The target is a DUF6124 family protein from Pseudomonas, or possibly one domain of it.

Target sequence: ADIKATPRTPSTLFTVDPEATTETLVVYLVETLASVDVMVHHLVDHLDGGSRHALLGISNSIMLAEITANRMLDQIDPPT

Starting nanobody, numbered sequentially along the chain: QVQLQESGGGLVQAGGSLRLSCAVSGIRFSRSNMYWYRQAPGKQRELVAIIYLSGRIDYADSAKGRFTISRDNTKNTVYLQMDNLKPEDTAVYYCNASYYGTNYWGQGTQVTVSS

The two are predicted to dock like this:
């Protein structure tokens, strides 16, 4: 079902599903970090100098967070 | 070692279809985010589509409605179905896997759309 939004509101328009498992939450975290890193690298490709260096620093932090989240996933669902 | 091998490119007439494949080895494929990029001569490489480890999908505006990304975790393969192809879709198409903070790239497959 769909709770319609836009415009409106809604202080509670976006919440974390209370039934979500830890694995599901960490999967979402991993894919969100990867998505943001794609956007950062797109910007890096169009910049130079200090702005480029700053964005690369941000990408490094995102990479470390993603690695940590992947480690959590491997602890929850170990590779066979 | 990680390997990504694209296939399925070729020459096709405008309005036609192609299905690209990318076979992946050396990482836990089901835990990777998979991307298709393309690069036309003289242009910067651009994102075409993303399929995340959860199965969630994002498309670039240029691909919406014509391209479909999918994955088969049992075959460690990601696909790009390209329909209603146009000359401006001519490019080398690259597969990319993101896993544990590292991006792995294939060598690319050429797609040429003639009018």
């Amino acid at each position: 079902a769909d709770i319609k939004a836009t415009p409106r509101t809604p202080s509670t328009l976006f919440t974390v599903d209370p039934e979500a498992t830890t694995e599901t939450l960490v999967v979402y975290l991993v894919e969100t970090l990867a998505s943001v890193d794609v956007m950062v690298h797109h910007l890096v490709d169009h910049l130079d100098g200090g702005s480029r260096h700053a964005l690369l620093g941000i990408s490094n932090s995102i990479m470390l967070a993603e690695i940590t989240a992947n480690r959590m996933l491997d602890q929850i669902d170990p590779p066979t | 070692q990680v390997q990504l091998q694209e296939s399925g490119g070729g020459l096709v007439q405008a309005g036609g279809s192609l299905r690209l494949s990318c076979a992946v080895s050396g990482i836990r494929f089901s835990r990777s985010n998979m991307y298709w990029y393309r690069q036309a001569p003289g242009k910067q490489r651009e994102l075409v589509a993303i399929i995340y480890l959860s199965g969630r999908i994002d498309y670039a505006d240029s691909a919406k409605g014509r391209f479909t990304i999918s994955r088969d975790n049992t075959k460690n393969t990601v696909y790009l179905q390209m329909d209603n192809l146009k000359p401006e879709d001519t490019a080398v198409y690259y597969c990319n896997a993101s896993y544990y903070g590292t991006n792995y790239w294939g060598q690319g497959t050429q797609v040429t759309v003639s009018s």

Every structure and binding outcome described here comes from computation rather than experiment.

The first step makes Y52R and S54A in the binder's CDR2, where Y52 rests against target E31 and S54 hydrogen-bonds to it. This variant, scored against the target, gives a predicted loss in affinity. R52 still lies against E31 and adds a hydrogen bond to target S35, but forms no salt bridge, while A54 bonds to E31 only through its backbone. Losing either the ring or the serine hydroxyl could explain the result.

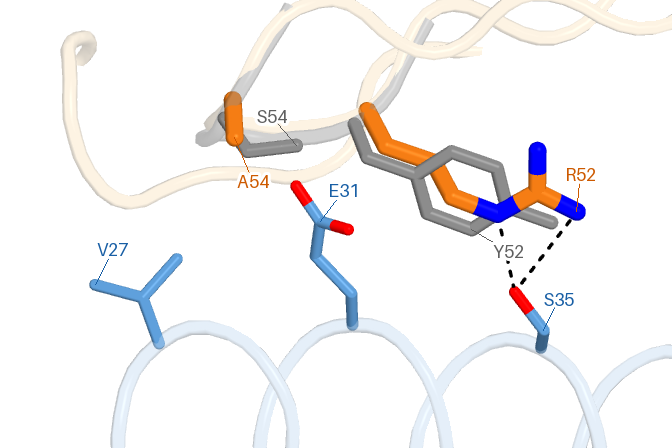
Y52R and S54A beside target V27, E31 and S35, with old side chains in gray, new ones in orange and target residues in blue. Only one of the repeated predictions is pictured each time, with dashes for its possible hydrogen bonds; the text goes by what most predictions agree on, which may be fewer bonds.

Next come R28I and R31L in CDR1. R28 forms salt bridges with target D74 and D77, bonds to the D77 backbone and lies against P79, while R31 pairs with target E23 and D77. With these substitutions, the target is predicted to find the binder a far looser partner. No reliable bound arrangement emerges. Replacing both positive charges with hydrocarbon probably leaves this acidic patch without partners.

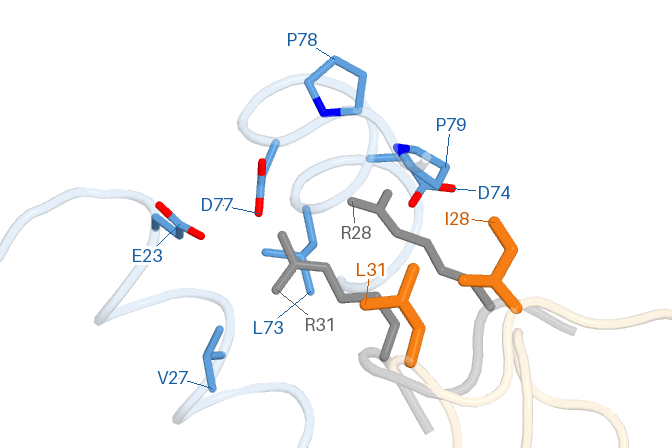
R28I and R31L with target E23, D74, D77 and P79 among the residues drawn.

T102V replaces a CDR3 threonine that has no lasting contact with the target. The variant shows essentially unchanged predicted binding, and the starting design remains the parent sequence. Valine makes no lasting contact either, so swapping a hydroxyl for a methyl here seems to matter little.

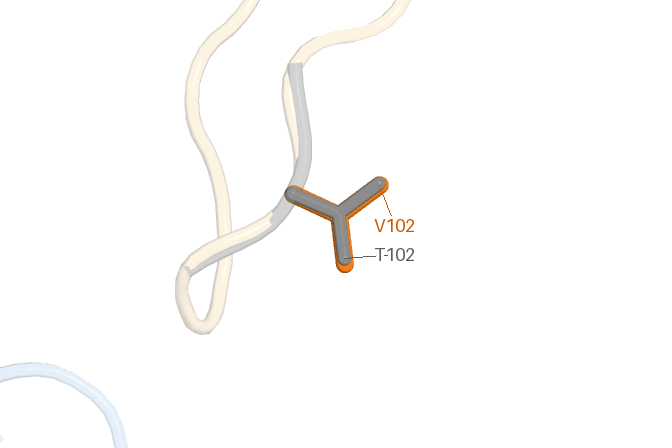
T102V, with no target residue near enough to draw.

The following step combines D58E in CDR2 with S98R in CDR3. D58 has no consistent target contact, and S98 only grazes target A34 and E66. The computed verdict is beneficial, and both substitutions enter the parent sequence. R98 lies along A34 and forms salt bridges with target D37 and E66, while E58 stays out of steady contact. A long, positive side chain reaching these carboxylates is the likely source of the gain, although the step does not separate the substitutions.

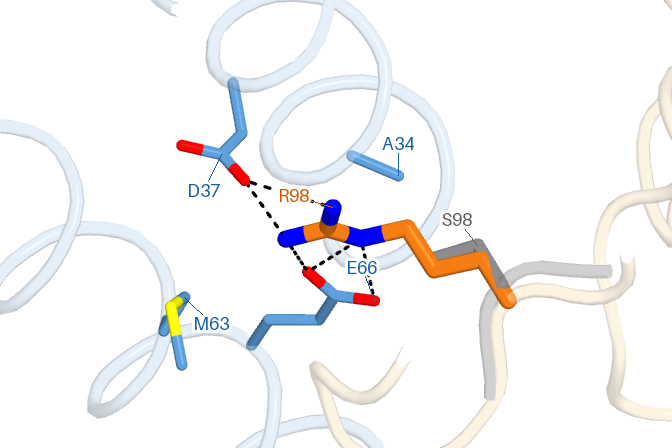
S98R with target A34, D37, M63 and E66.

R98Y then replaces the arginine that spans target A34, D37 and E66. Predicted binding comes out far weaker than for the parent sequence. Tyrosine touches only E66, and the salt bridges are gone. Binder L53 also loses target V30, and binder Y100 loses a backbone hydrogen bond to target N70. Bulk alone apparently cannot replace the charge and reach of arginine.

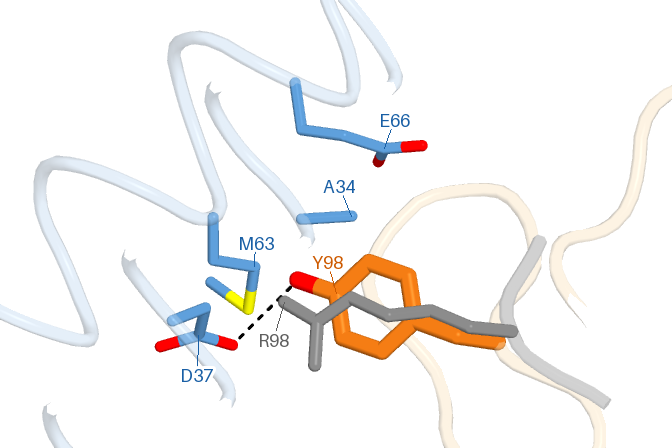
R98Y with target A34, D37, M63 and E66.

N33I in CDR1 is now paired with T102V. N33 brushes target V30, E31 and A34, and T102 has no steady contact. Predicted recognition of the target improves over the parent sequence, and both substitutions are carried forward. I33 brushes the same residues and V102 remains uninvolved, but their neighbours shift. Binder R31 gains contact with target L73, binder L53 gains a backbone hydrogen bond to E31 while leaving V30, and binder Y52 leaves target S35. Since T102V alone was neutral in an earlier parent, N33I is the likelier contributor, though its own contacts do not explain the gain.

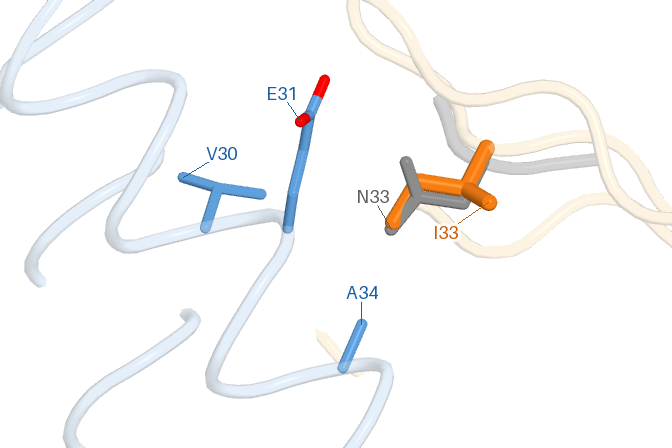
N33I with target V30, E31 and A34.

G101S adds a side chain in CDR3, where glycine lies at the margin of target M63, E66 and N70. Scored against the target, the variant gives a predicted gain in affinity and becomes the parent sequence. S101 fits against target M63 and I67 and hydrogen-bonds to E66 and the M63 backbone. Serine plausibly fills a small gap, and it may also steady the loop, since glycine is unusually flexible.

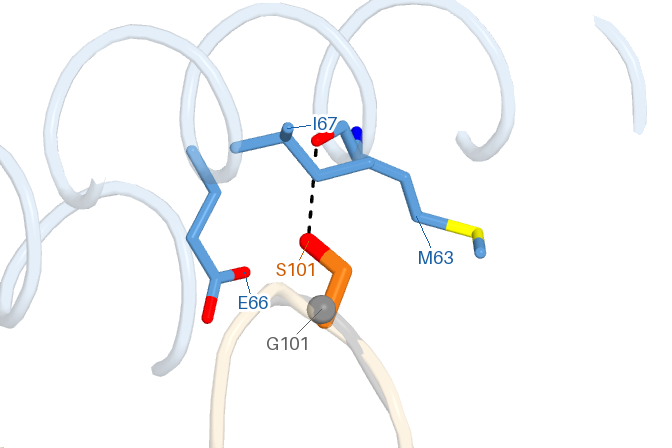
G101S with target M63, E66 and I67.

I33N and R98S restore two starting residues, replacing the isoleucine that skims target V30, E31 and A34 and the arginine paired with target D37 and E66. The target is expected to find this a far looser partner than the parent sequence. N33 makes only glancing contacts, and S98 scarcely reaches E66. Binder Y35 loses target V38, and new contacts from binder I50 to V38 and from binder Y52 and E58 to target S35 do not compensate. The missing salt bridges probably account for much of the drop, though position 33 may contribute.

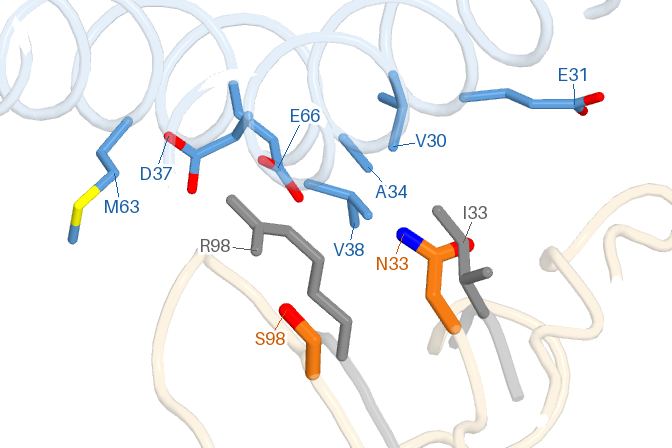
I33N and R98S with target V30, E31, A34, D37 and E66 among the residues drawn.

Another step makes R28L and S101T. R28 engages target D74, D77 and P79, while S101 bonds to target M63 and E66 and touches I67. The variant shows poorer predicted binding. L28 keeps only P79, and T101 rests on M63, E66 and I67 without serine's hydrogen bonds. Binder R31 abandons target E23 for D74, as though covering for the missing arginine, and framework Q44 bonds to target H46. Polar contacts vanish at both substituted sites, so either could be responsible.

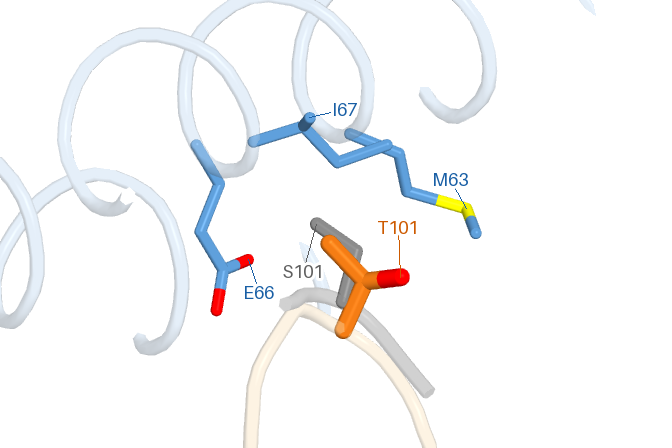
S101T with target M63, E66 and I67.

R31Y is tried together with S101H. R31 bridges target E23 and D77 and touches L73, while S101 sits against target M63, E66 and I67. The computed verdict is detrimental. Y31 keeps L73 and hydrogen-bonds to E23, but cannot form salt bridges. H101 retains a bond to E66 and reaches target D37, yet loses I67 and the bond to the M63 backbone, and binder R98 packs less closely on E66. Lost charge at 31 and crowding at 101 are both plausible causes.

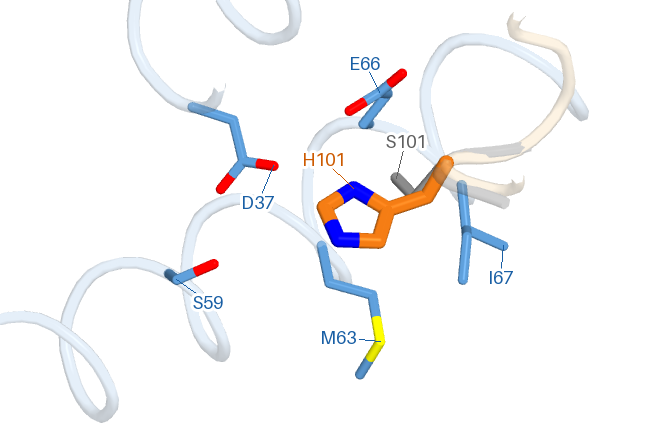
S101H with target D37, S59, M63, E66 and I67.

I33V and Y100L change CDR1 and CDR3 together. I33 lightly touches target V30, E31 and A34. Y100 lies across target I67, N70, R71 and D74, with hydrogen bonds to D74 and to the backbone of N70 and R71. Predicted binding comes out far weaker than for the parent sequence. V33 just reaches A34, L100 contacts only N70, and binder R28 loses D74 and P79. Leucine lacks tyrosine's broad ring and hydroxyl, which probably matters, although the shorter side chain at 33 may share the blame.

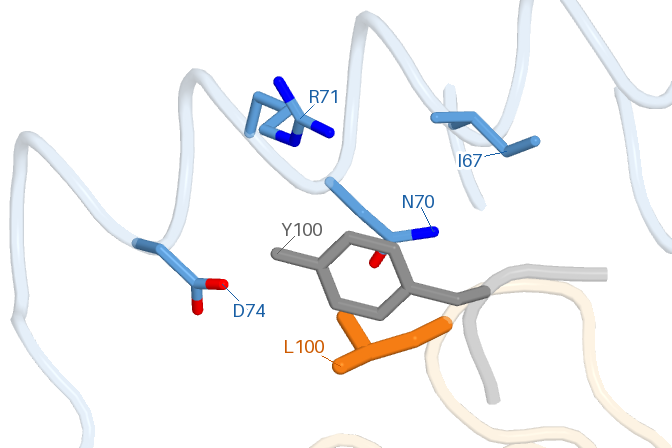
Y100L with target I67, N70, R71 and D74.

R56P replaces a CDR2 arginine that forms a salt bridge with target E31. Predicted recognition is poorer than in the parent sequence. Proline hardly reaches E31. The lost charge pair is the simplest explanation, though proline's rigid backbone could also disturb the loop.

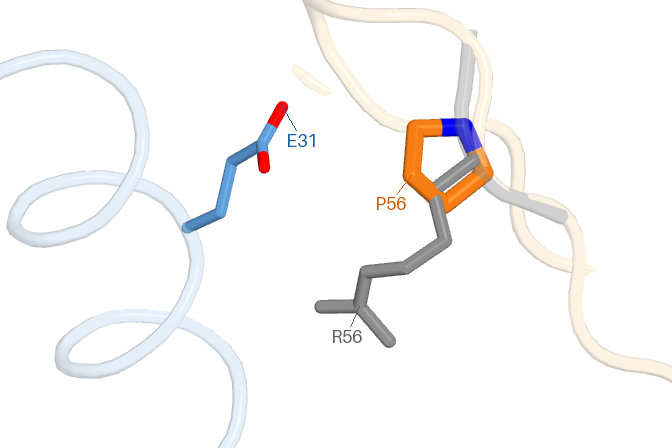
R56P with target E31.

R28K exchanges one basic residue for another where the binder meets target D74, D77 and P79. Scored against the target, the variant gives a predicted loss in affinity. K28 keeps P79 but makes neither the salt bridges nor the bond to the D77 backbone. Positive charge alone therefore seems insufficient. Arginine's longer side chain ends in a flat guanidinium group that can engage several acceptors at once.

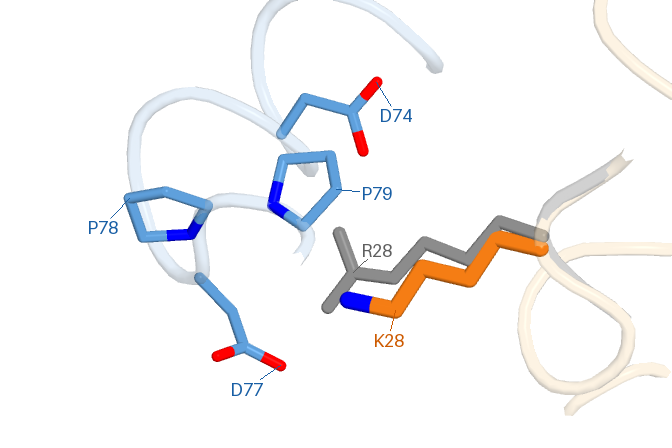
R28K with target D74, D77, P78 and P79.

R28V and R98H alter both the arginine at target D74, D77 and P79 and the one at target A34, D37 and E66. The target is predicted to find this variant a far looser partner. V28 retains only P79. H98 touches A34 and hydrogen-bonds to E66, but misses D37. Binder R31 again moves from target E23 to D74, and binder Y100 loosens its hold on target N70 and R71. Histidine is shorter than arginine and mostly uncharged at neutral pH, so the drop probably reflects lost salt bridges at both sites.

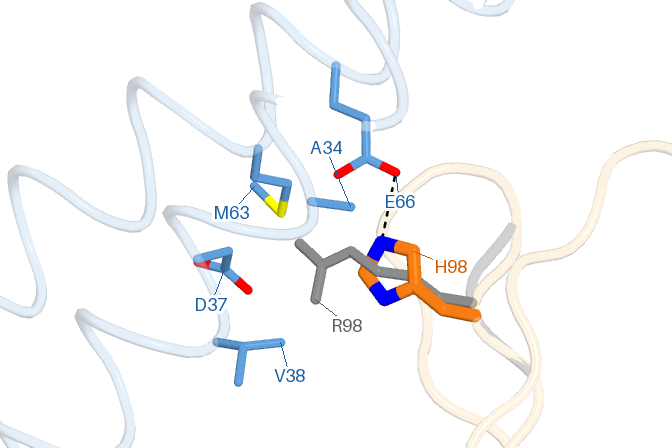
R98H with target A34, D37, V38, M63 and E66.

I33K and L53N place polar side chains near target V27 and V30. I33 skims V30, E31 and A34, while L53 in CDR2 rests on V27 and bonds to E31 through its backbone. The variant shows far poorer predicted binding. The modelled complex is too uncertain to assign contacts. Burying a charge or an amide against these valines may be costly, but the two effects cannot be told apart.

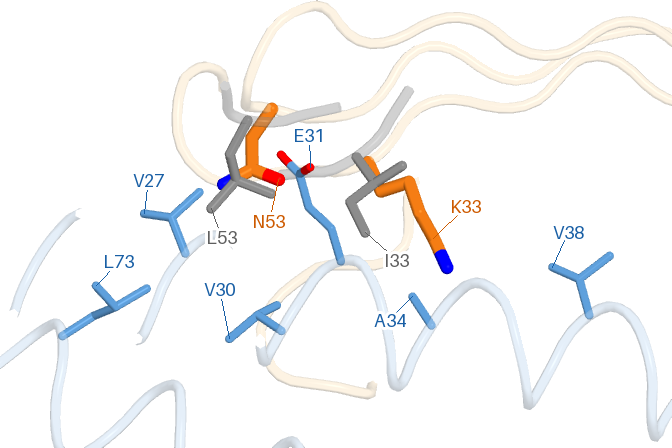
I33K and L53N with target V27, V30, E31, A34, V38 and L73.

L53M is combined with S101A. L53 contacts target V27 and E31, and S101 hydrogen-bonds to target M63 and E66 beside I67. The computed verdict is inconsequential, so the parent sequence stays. M53 keeps the backbone bond to E31 and spreads across V27, V30 and E31. A101 sits against M63, E66 and I67 without serine's hydrogen bonds. Better packing at 53 may offset a loss at 101, or a small side chain may be most of what 101 needs.

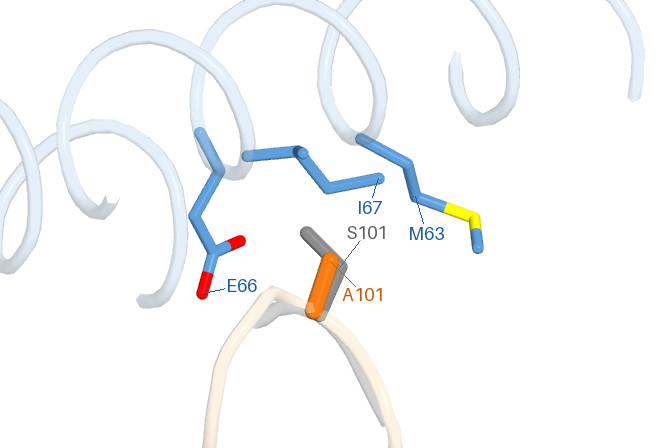
S101A with target M63, E66 and I67.

Y100S removes the ring that covers target I67, N70, R71 and D74. Predicted binding comes out weaker than for the parent sequence. S100 touches only N70, and new hydrogen bonds from binder Y99 to D74 and from the binder S101 backbone to target E66 do not make up the difference. Serine has a hydroxyl, but apparently needs tyrosine's length and surface to make comparable contacts.

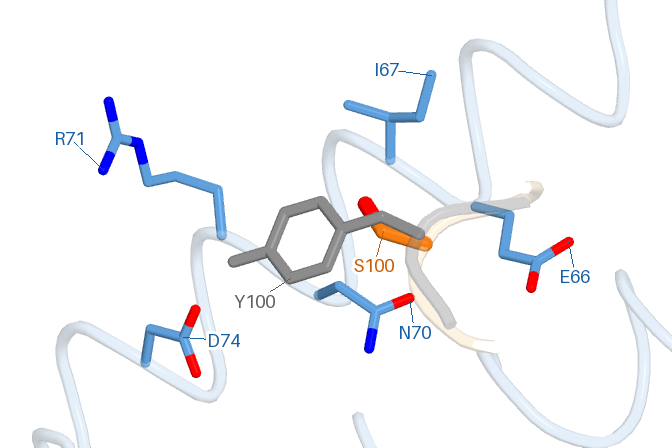
Y100S with target E66, I67, N70, R71 and D74.

The best design overall carries N33I, D58E, S98R, G101S and T102V. It has a confidently modelled interface and is predicted to bind far better than the starting nanobody.

Final sequence: QVQLQESGGGLVQAGGSLRLSCAVSGIRFSRSIMYWYRQAPGKQRELVAIIYLSGRIEYADSAKGRFTISRDNTKNTVYLQMDNLKPEDTAVYYCNARYYSVNYWGQGTQVTVSS

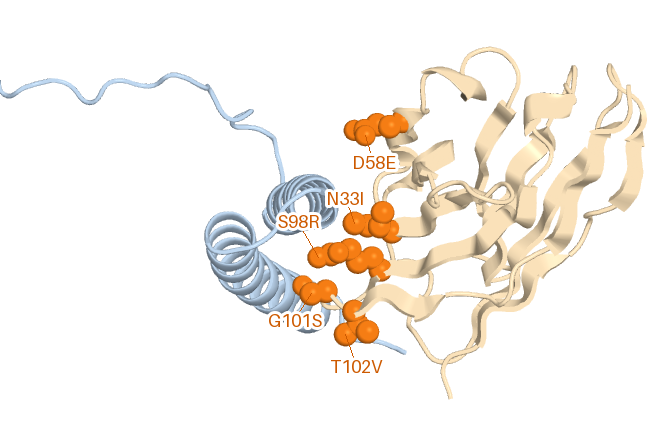
The whole final complex, with the target in pale blue, the binder in pale orange and side chains that differ from the start as orange spheres.

The predictions favor a binder that meets this target's acidic residues with arginines. Binder R98 pairs with target D37 and E66, R28 with D74 and D77, R31 with E23 and D77, and R56 with E31. They also favor tyrosine at binder position 100, covering the target helix from I67 to D74, and a small residue at 101 beside target M63 and E66, with serine the best supported.

Near target V27 and V30, the predictions lean toward nonpolar side chains, with isoleucine at binder position 33 and leucine or perhaps methionine at 53. Binder Y52 and S54 at target E31, and Y35 at target V38, complete the interface, though their individual contributions are untested. Binder positions 58 and 102 make no steady contact in the best design. The substitutions to avoid, on these predictions, are those that remove the interface arginines (even for lysine at 28), shrink Y100, or make 33 and 53 polar together. Residues larger than serine at 101 also deserve caution, although they were tried only alongside other changes.